User: What surface does this nanobody cover on its target, the carbamoyltransferase Kae1-like domain-containing protein from an unclassified Selenomonas?

Target: MADYERLAHFAYIPLPGGDRAAKEPWRLALRVLHTMYGEEIALRAPKFMEEIPAGWQLLVQATAAGVNAPLTSSVGRLFDAAAALLDICRVNVYEGQAAIGLELCARRARRSGVVLPYVLEREHAPLTIDFMPVLAALADGVESLSEEERAARALDFHVTMAAAVAEVLDLLAARTGLRTVALSGGVFQNALLLEEMLARLRDFRVLLPHAAPPNDGGIAYGQAAVALARMGM

Starting nanobody: QVQLVESGGGLVQAGGSLRLSCAASGFTISDHFIAWYRQAPGKEREWVAAIFSRDSFIKYADSVKGRFTISRDNAKNTVYLQMNSLKPEDTAVYYCYVISGRAYWGQGTQVTVSA

Model: The modelled site spans helices, strands and loops, mixing nonpolar and charged side chains. All structures and binding outcomes here are predictions, with no measurements behind them. Numbering runs sequentially along each chain, without an antibody scheme.

User: Each mutant substitutes nanobody residues in the running best, initially the starting sequence. What does Phe52→Leu in CDR2 do?

Model: The starting nanobody has no reliable placement, so Phe52 has no assignable partners. The mutant comes out behind in the prediction and is equally hard to place.

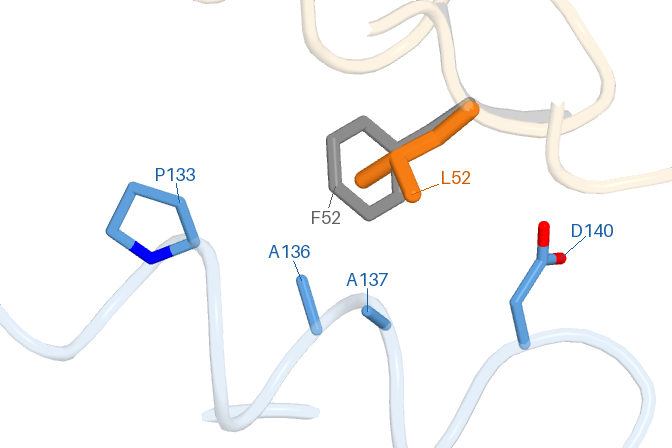
Phe52→Leu near target Pro133 and Ala136, with the old side chain gray, the new one orange and target residues blue. The close-ups each come from a single predicted structure, whose polar contacts are dashed; the text follows the consensus of the predictions, so the two can differ.

User: And Ile99→Phe in CDR3?

Model: Ile99's contacts are likewise unknown. The substitution is predicted to impair binding, with no dependable pose to explain why.

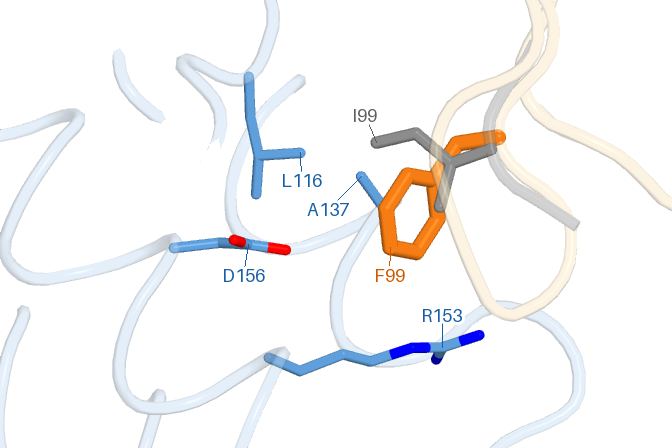
Ile99→Phe near target Leu116 and Arg153, with the old binder laid onto the new pose.

User: What about Asp31→Lys in CDR1, with Ser53→Tyr and Phe57→Lys in CDR2?

Model: None has established partners. Together they are computed to be unfavorable, and placement stays uncertain.

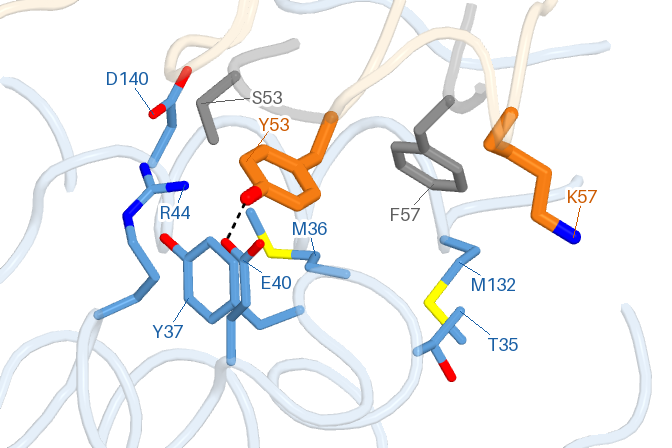
Ser53→Tyr and Phe57→Lys near target Met36, Arg44 and Met132.

User: Phe52→Ile, Phe57→Asp and Ile99→Asp together?

Model: These also start without known contacts. The trio is predicted to destabilize the complex. Charging two greasy positions may be costly, but the pose remains unresolved.

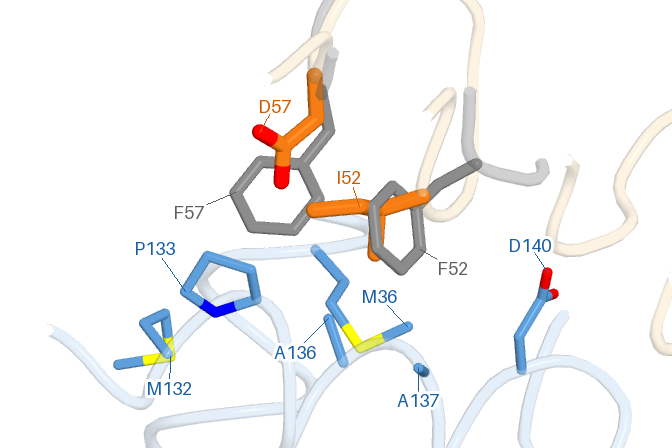
Phe52→Ile and Phe57→Asp near target Met36, Pro133 and Ala136.

User: How about Arg54→Pro in CDR2, with Tyr97→Phe and Ser100→Arg in CDR3?

Model: Again the old contacts are unknown. This mutant is predicted to improve binding and becomes the running best, now with a credible pose. Phe97 rests against target Val114 and Leu116, Pro54 grazes target Met36, and Arg100 finds no lasting partner. Phenylalanine plausibly suits that nonpolar patch, and proline may stiffen CDR2, but neither can be credited alone.

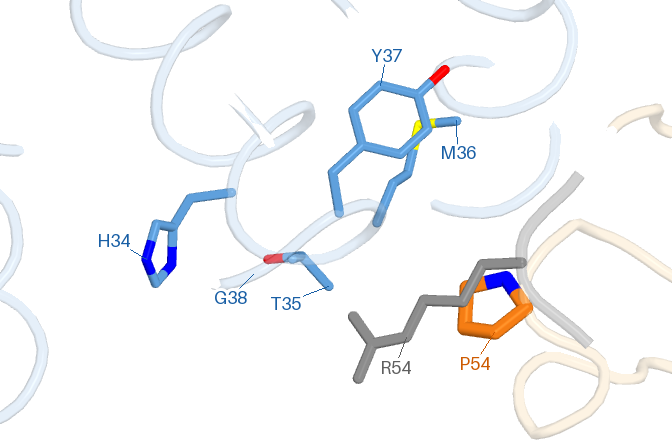
Arg54→Pro near target Thr35, Met36 and Tyr37.

User: What happens with Ser53→Gly?

Model: Ser53 hydrogen-bonds to target Arg44. Replacing it comes out far ahead in the prediction, so glycine is carried forward. Gly53 makes no steady contact, but the binder's His32 gains target Asp140, and its Phe33 gains target Pro133 and Ala136. Meanwhile, binder Phe52 leaves target Ala137, and binder Phe57 leaves target Met132. Glycine probably lets the loops resettle with CDR1 seated better.

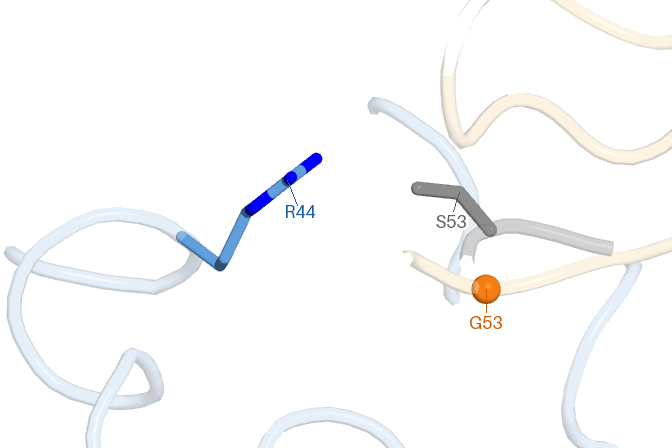
Ser53→Gly beside target Arg44.

User: And Ile99→Tyr, Gly101→Lys and Ala103→Gln, all in CDR3?

Model: Ile99 lies against target Ala137 and Arg153. Gly101 skims target Leu145, Glu149 and Arg153, while Ala103 brushes target Arg111 and Val114. The combination is computed to be strongly unfavorable, and the pose becomes unreliable. Added bulk may crowd the loop, though these substitutions cannot be separated here.

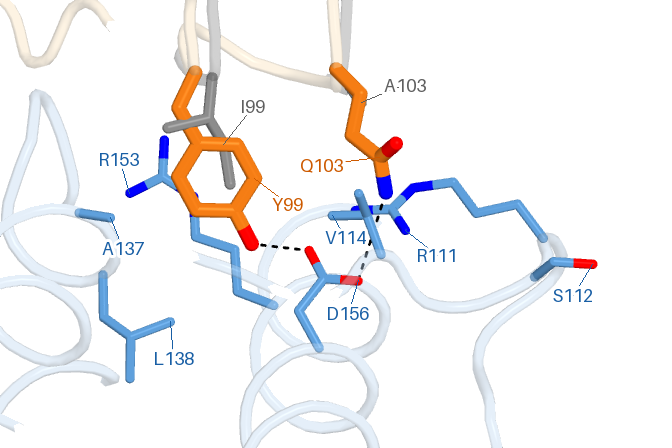
Ile99→Tyr and Ala103→Gln near target Arg111, Ala137 and Arg153.

User: What does Pro54→Leu do?

Model: Pro54 now sits against the target's Tyr37. The substitution is predicted to impair binding severely. Yet Leu54 keeps that partner, reaches target Glu40 and forms a backbone-to-backbone hydrogen bond with target Met36. The contacts do not explain the loss; perhaps CDR2 needs proline's rigidity.

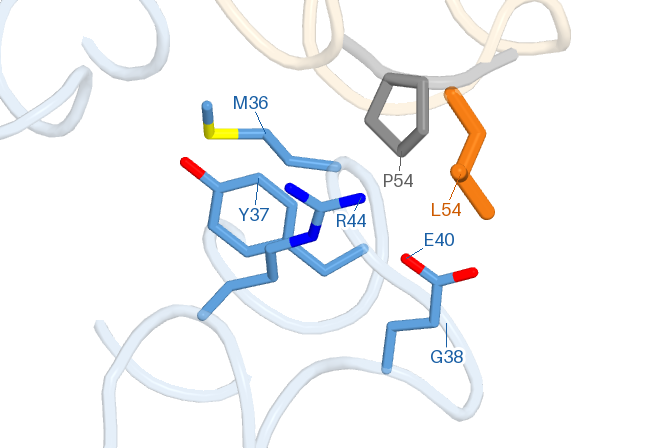
Pro54→Leu near target Met36, Tyr37 and Glu40.

User: And Asp31→Glu?

Model: Asp31 leans on target Arg44 and forms a salt bridge with it. The mutant falls far behind in the prediction. Glu31 keeps both interactions, but binder Phe33 loses target Pro133 and Ala136. The extra methylene may push CDR1 out of position.

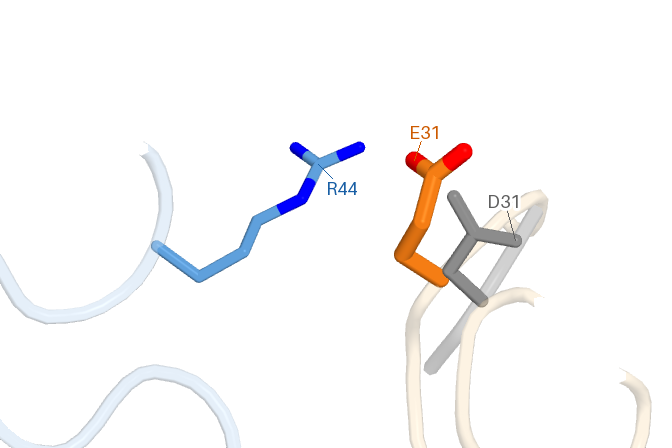
Asp31→Glu beside target Arg44.

User: What about Ala35→Met in CDR1?

Model: Ala35 only grazes target Pro117. Methionine is predicted to destabilize the complex greatly, leaving no trustworthy pose. This position may need a closely matched side chain despite its light contact.

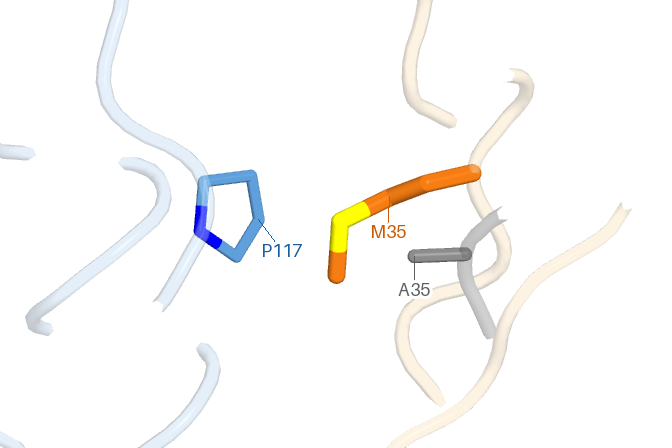
Ala35→Met beside target Pro117.

User: Ala50→Gln in CDR2?

Model: Ala50 nestles against that same target proline. The substitution is computed to be highly unfavorable, and the nanobody can no longer be placed reliably. A longer, polar side chain probably fits poorly against the nonpolar ring.

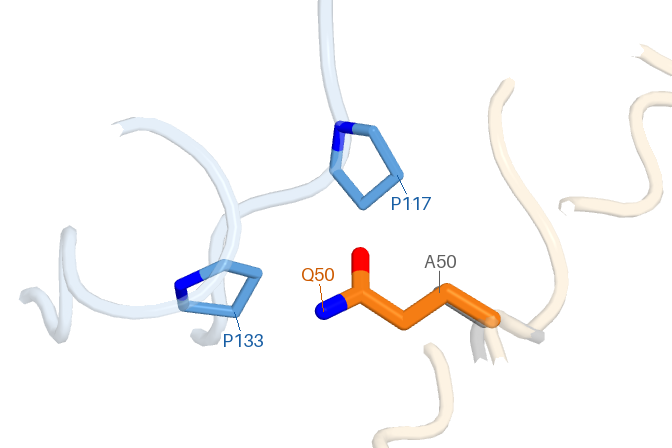
Ala50→Gln near target Pro117 and Pro133, laid onto the earlier design's pose.

User: How does Lys59→Arg in CDR2 fare?

Model: Lys59 lies along target Val119 and Pro133 and forms a salt bridge with target Asp130. Arginine comes out far behind in the prediction, with an uncertain pose. The charge is unchanged, so its broad guanidinium group may not fit where lysine's slender chain does.

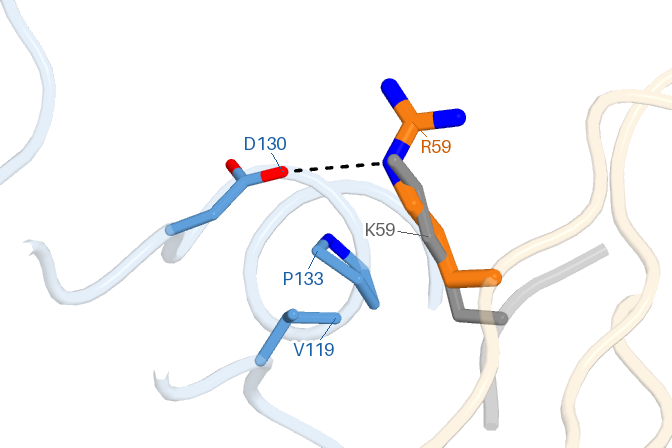
Lys59→Arg near target Val119, Asp130 and Pro133.

User: And Ala35→Asp?

Model: The alanine still lightly touches target Pro117. Aspartate is predicted to impair binding greatly, and no clear pose survives. A carboxylate is likely another poor match for this nonpolar spot.

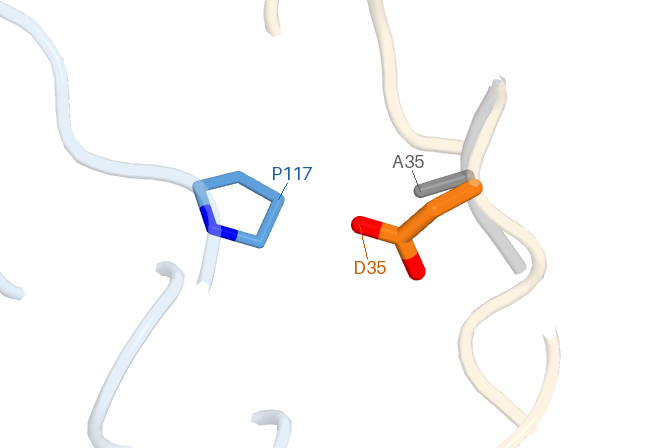
Ala35→Asp near target Pro117, laid onto the earlier design's pose.

User: What about Arg102→Ser in CDR3?

Model: Arg102 makes only glancing contact with target Glu149. The substitution is predicted to stabilize the complex and joins the running best. Ser102 hydrogen-bonds to that glutamate through its backbone, so the smaller residue may let the loop approach more closely.

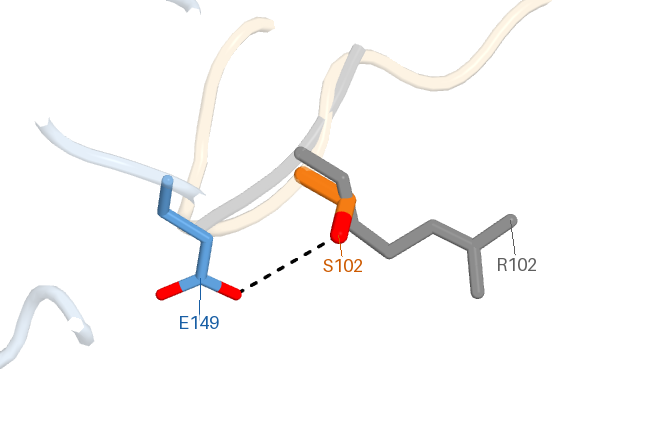
Arg102→Ser beside target Glu149.

User: What does Ala103→Gln do alone?

Model: Ala103 just brushes target Arg111. Predicted binding is essentially unchanged, so alanine stays. Gln103 hydrogen-bonds to target Arg111 and Asp156, but binder Ile99 loses its packing and backbone hydrogen bond with target Arg153, which may cancel the gain. This points toward Tyr99 or Lys101 in the earlier triple mutant's loss, although the background differs.

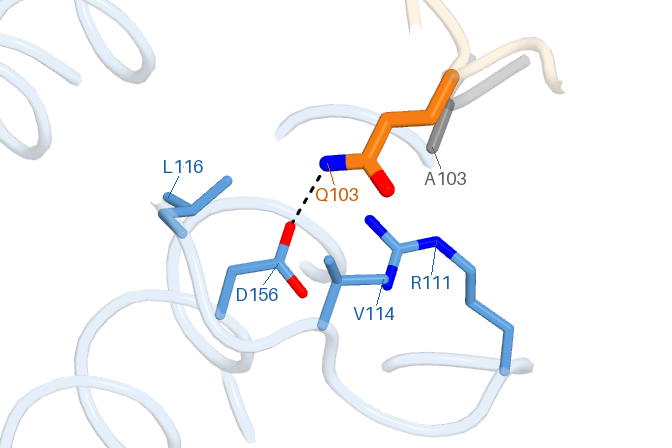
Ala103→Gln near target Arg111 and Asp156.

User: And the reversion Gly53→Ser?

Model: Gly53 now grazes target Met36. Serine is computed to be unfavorable. It recovers its hydrogen bond to target Arg44, while binder Phe52 gains target Ala137 and binder Phe57 gains target Met132 and Pro133. However, the binder's Asp31, His32 and Phe33 lose packing against target Arg44, Asp140 and Pro133, respectively. CDR1's seating again appears to matter more.

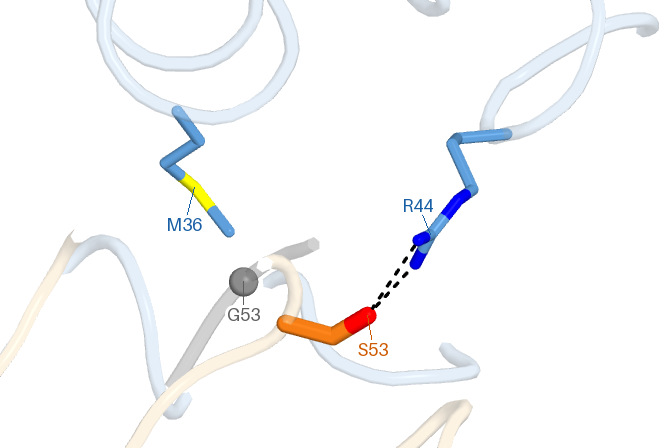
Gly53→Ser near target Met36 and Arg44.

User: What happens with Ala35→Gly?

Model: Ala35 retains its light contact with target Pro117. Glycine comes out far behind in the prediction and lacks a dependable pose. Since larger, charged and smaller replacements all lose, alanine's methyl may fill a snug space or support the nanobody's own fold.

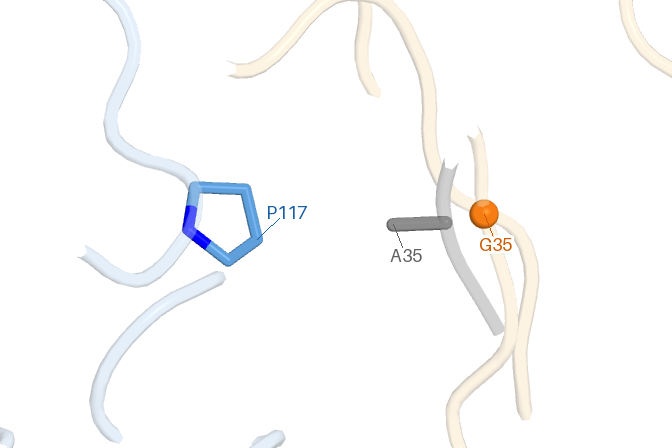
Ala35→Gly beside target Pro117.

User: Which design is best overall?

Model: The one carrying Ser53→Gly, Arg54→Pro, Tyr97→Phe, Ser100→Arg and Arg102→Ser. It comes out far ahead of the start in the prediction, with a confidently modelled interface.

Final nanobody: QVQLVESGGGLVQAGGSLRLSCAASGFTISDHFIAWYRQAPGKEREWVAAIFGPDSFIKYADSVKGRFTISRDNAKNTVYLQMNSLKPEDTAVYYCFVIRGSAYWGQGTQVTVSA

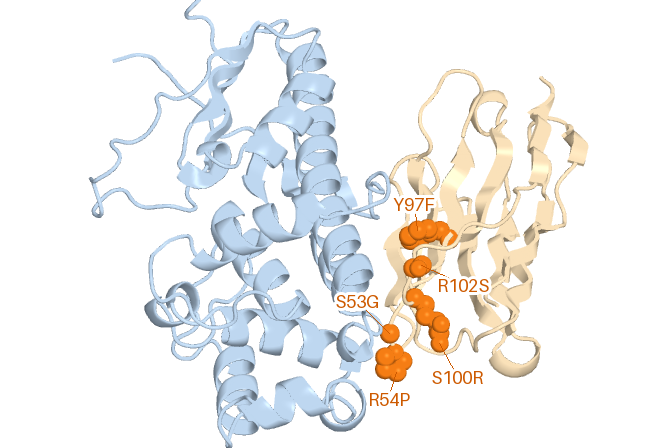
The final complex, with the target pale blue, the binder pale orange and side chains that differ from the start as orange spheres.

User: What does this target want from a binder?

Model: The predictions favor nonpolar and aromatic cover for the target's Val114 to Tyr118 loop, supplied by the binder's Phe97, Ile99 and Ala50 and its framework Tyr37, Trp47 and Trp105. Binder Phe33 and Phe52 cover the target helix around Pro133 and Ala136, while binder Pro54 and Phe57 meet target Thr35 to Tyr37.

Around this core, binder Asp31, Lys59 and Asp62 form salt bridges with target Arg44, Asp130 and Arg122, respectively. Binder His32 hydrogen-bonds to target Asp140, and the backbones of binder Ile99 and Ser102 bond to target Arg153 and Glu149. The framework contacts are modelled but never tested by substitution.

In the binder, the predictions favor glycine at 53, proline at 54, serine over arginine at 102, and alanine at 35 and 50. They disfavor aromatic bulk at 99, same-charge swaps at 31 and 59, and new hydrogen bonds that come at the cost of CDR1's packing.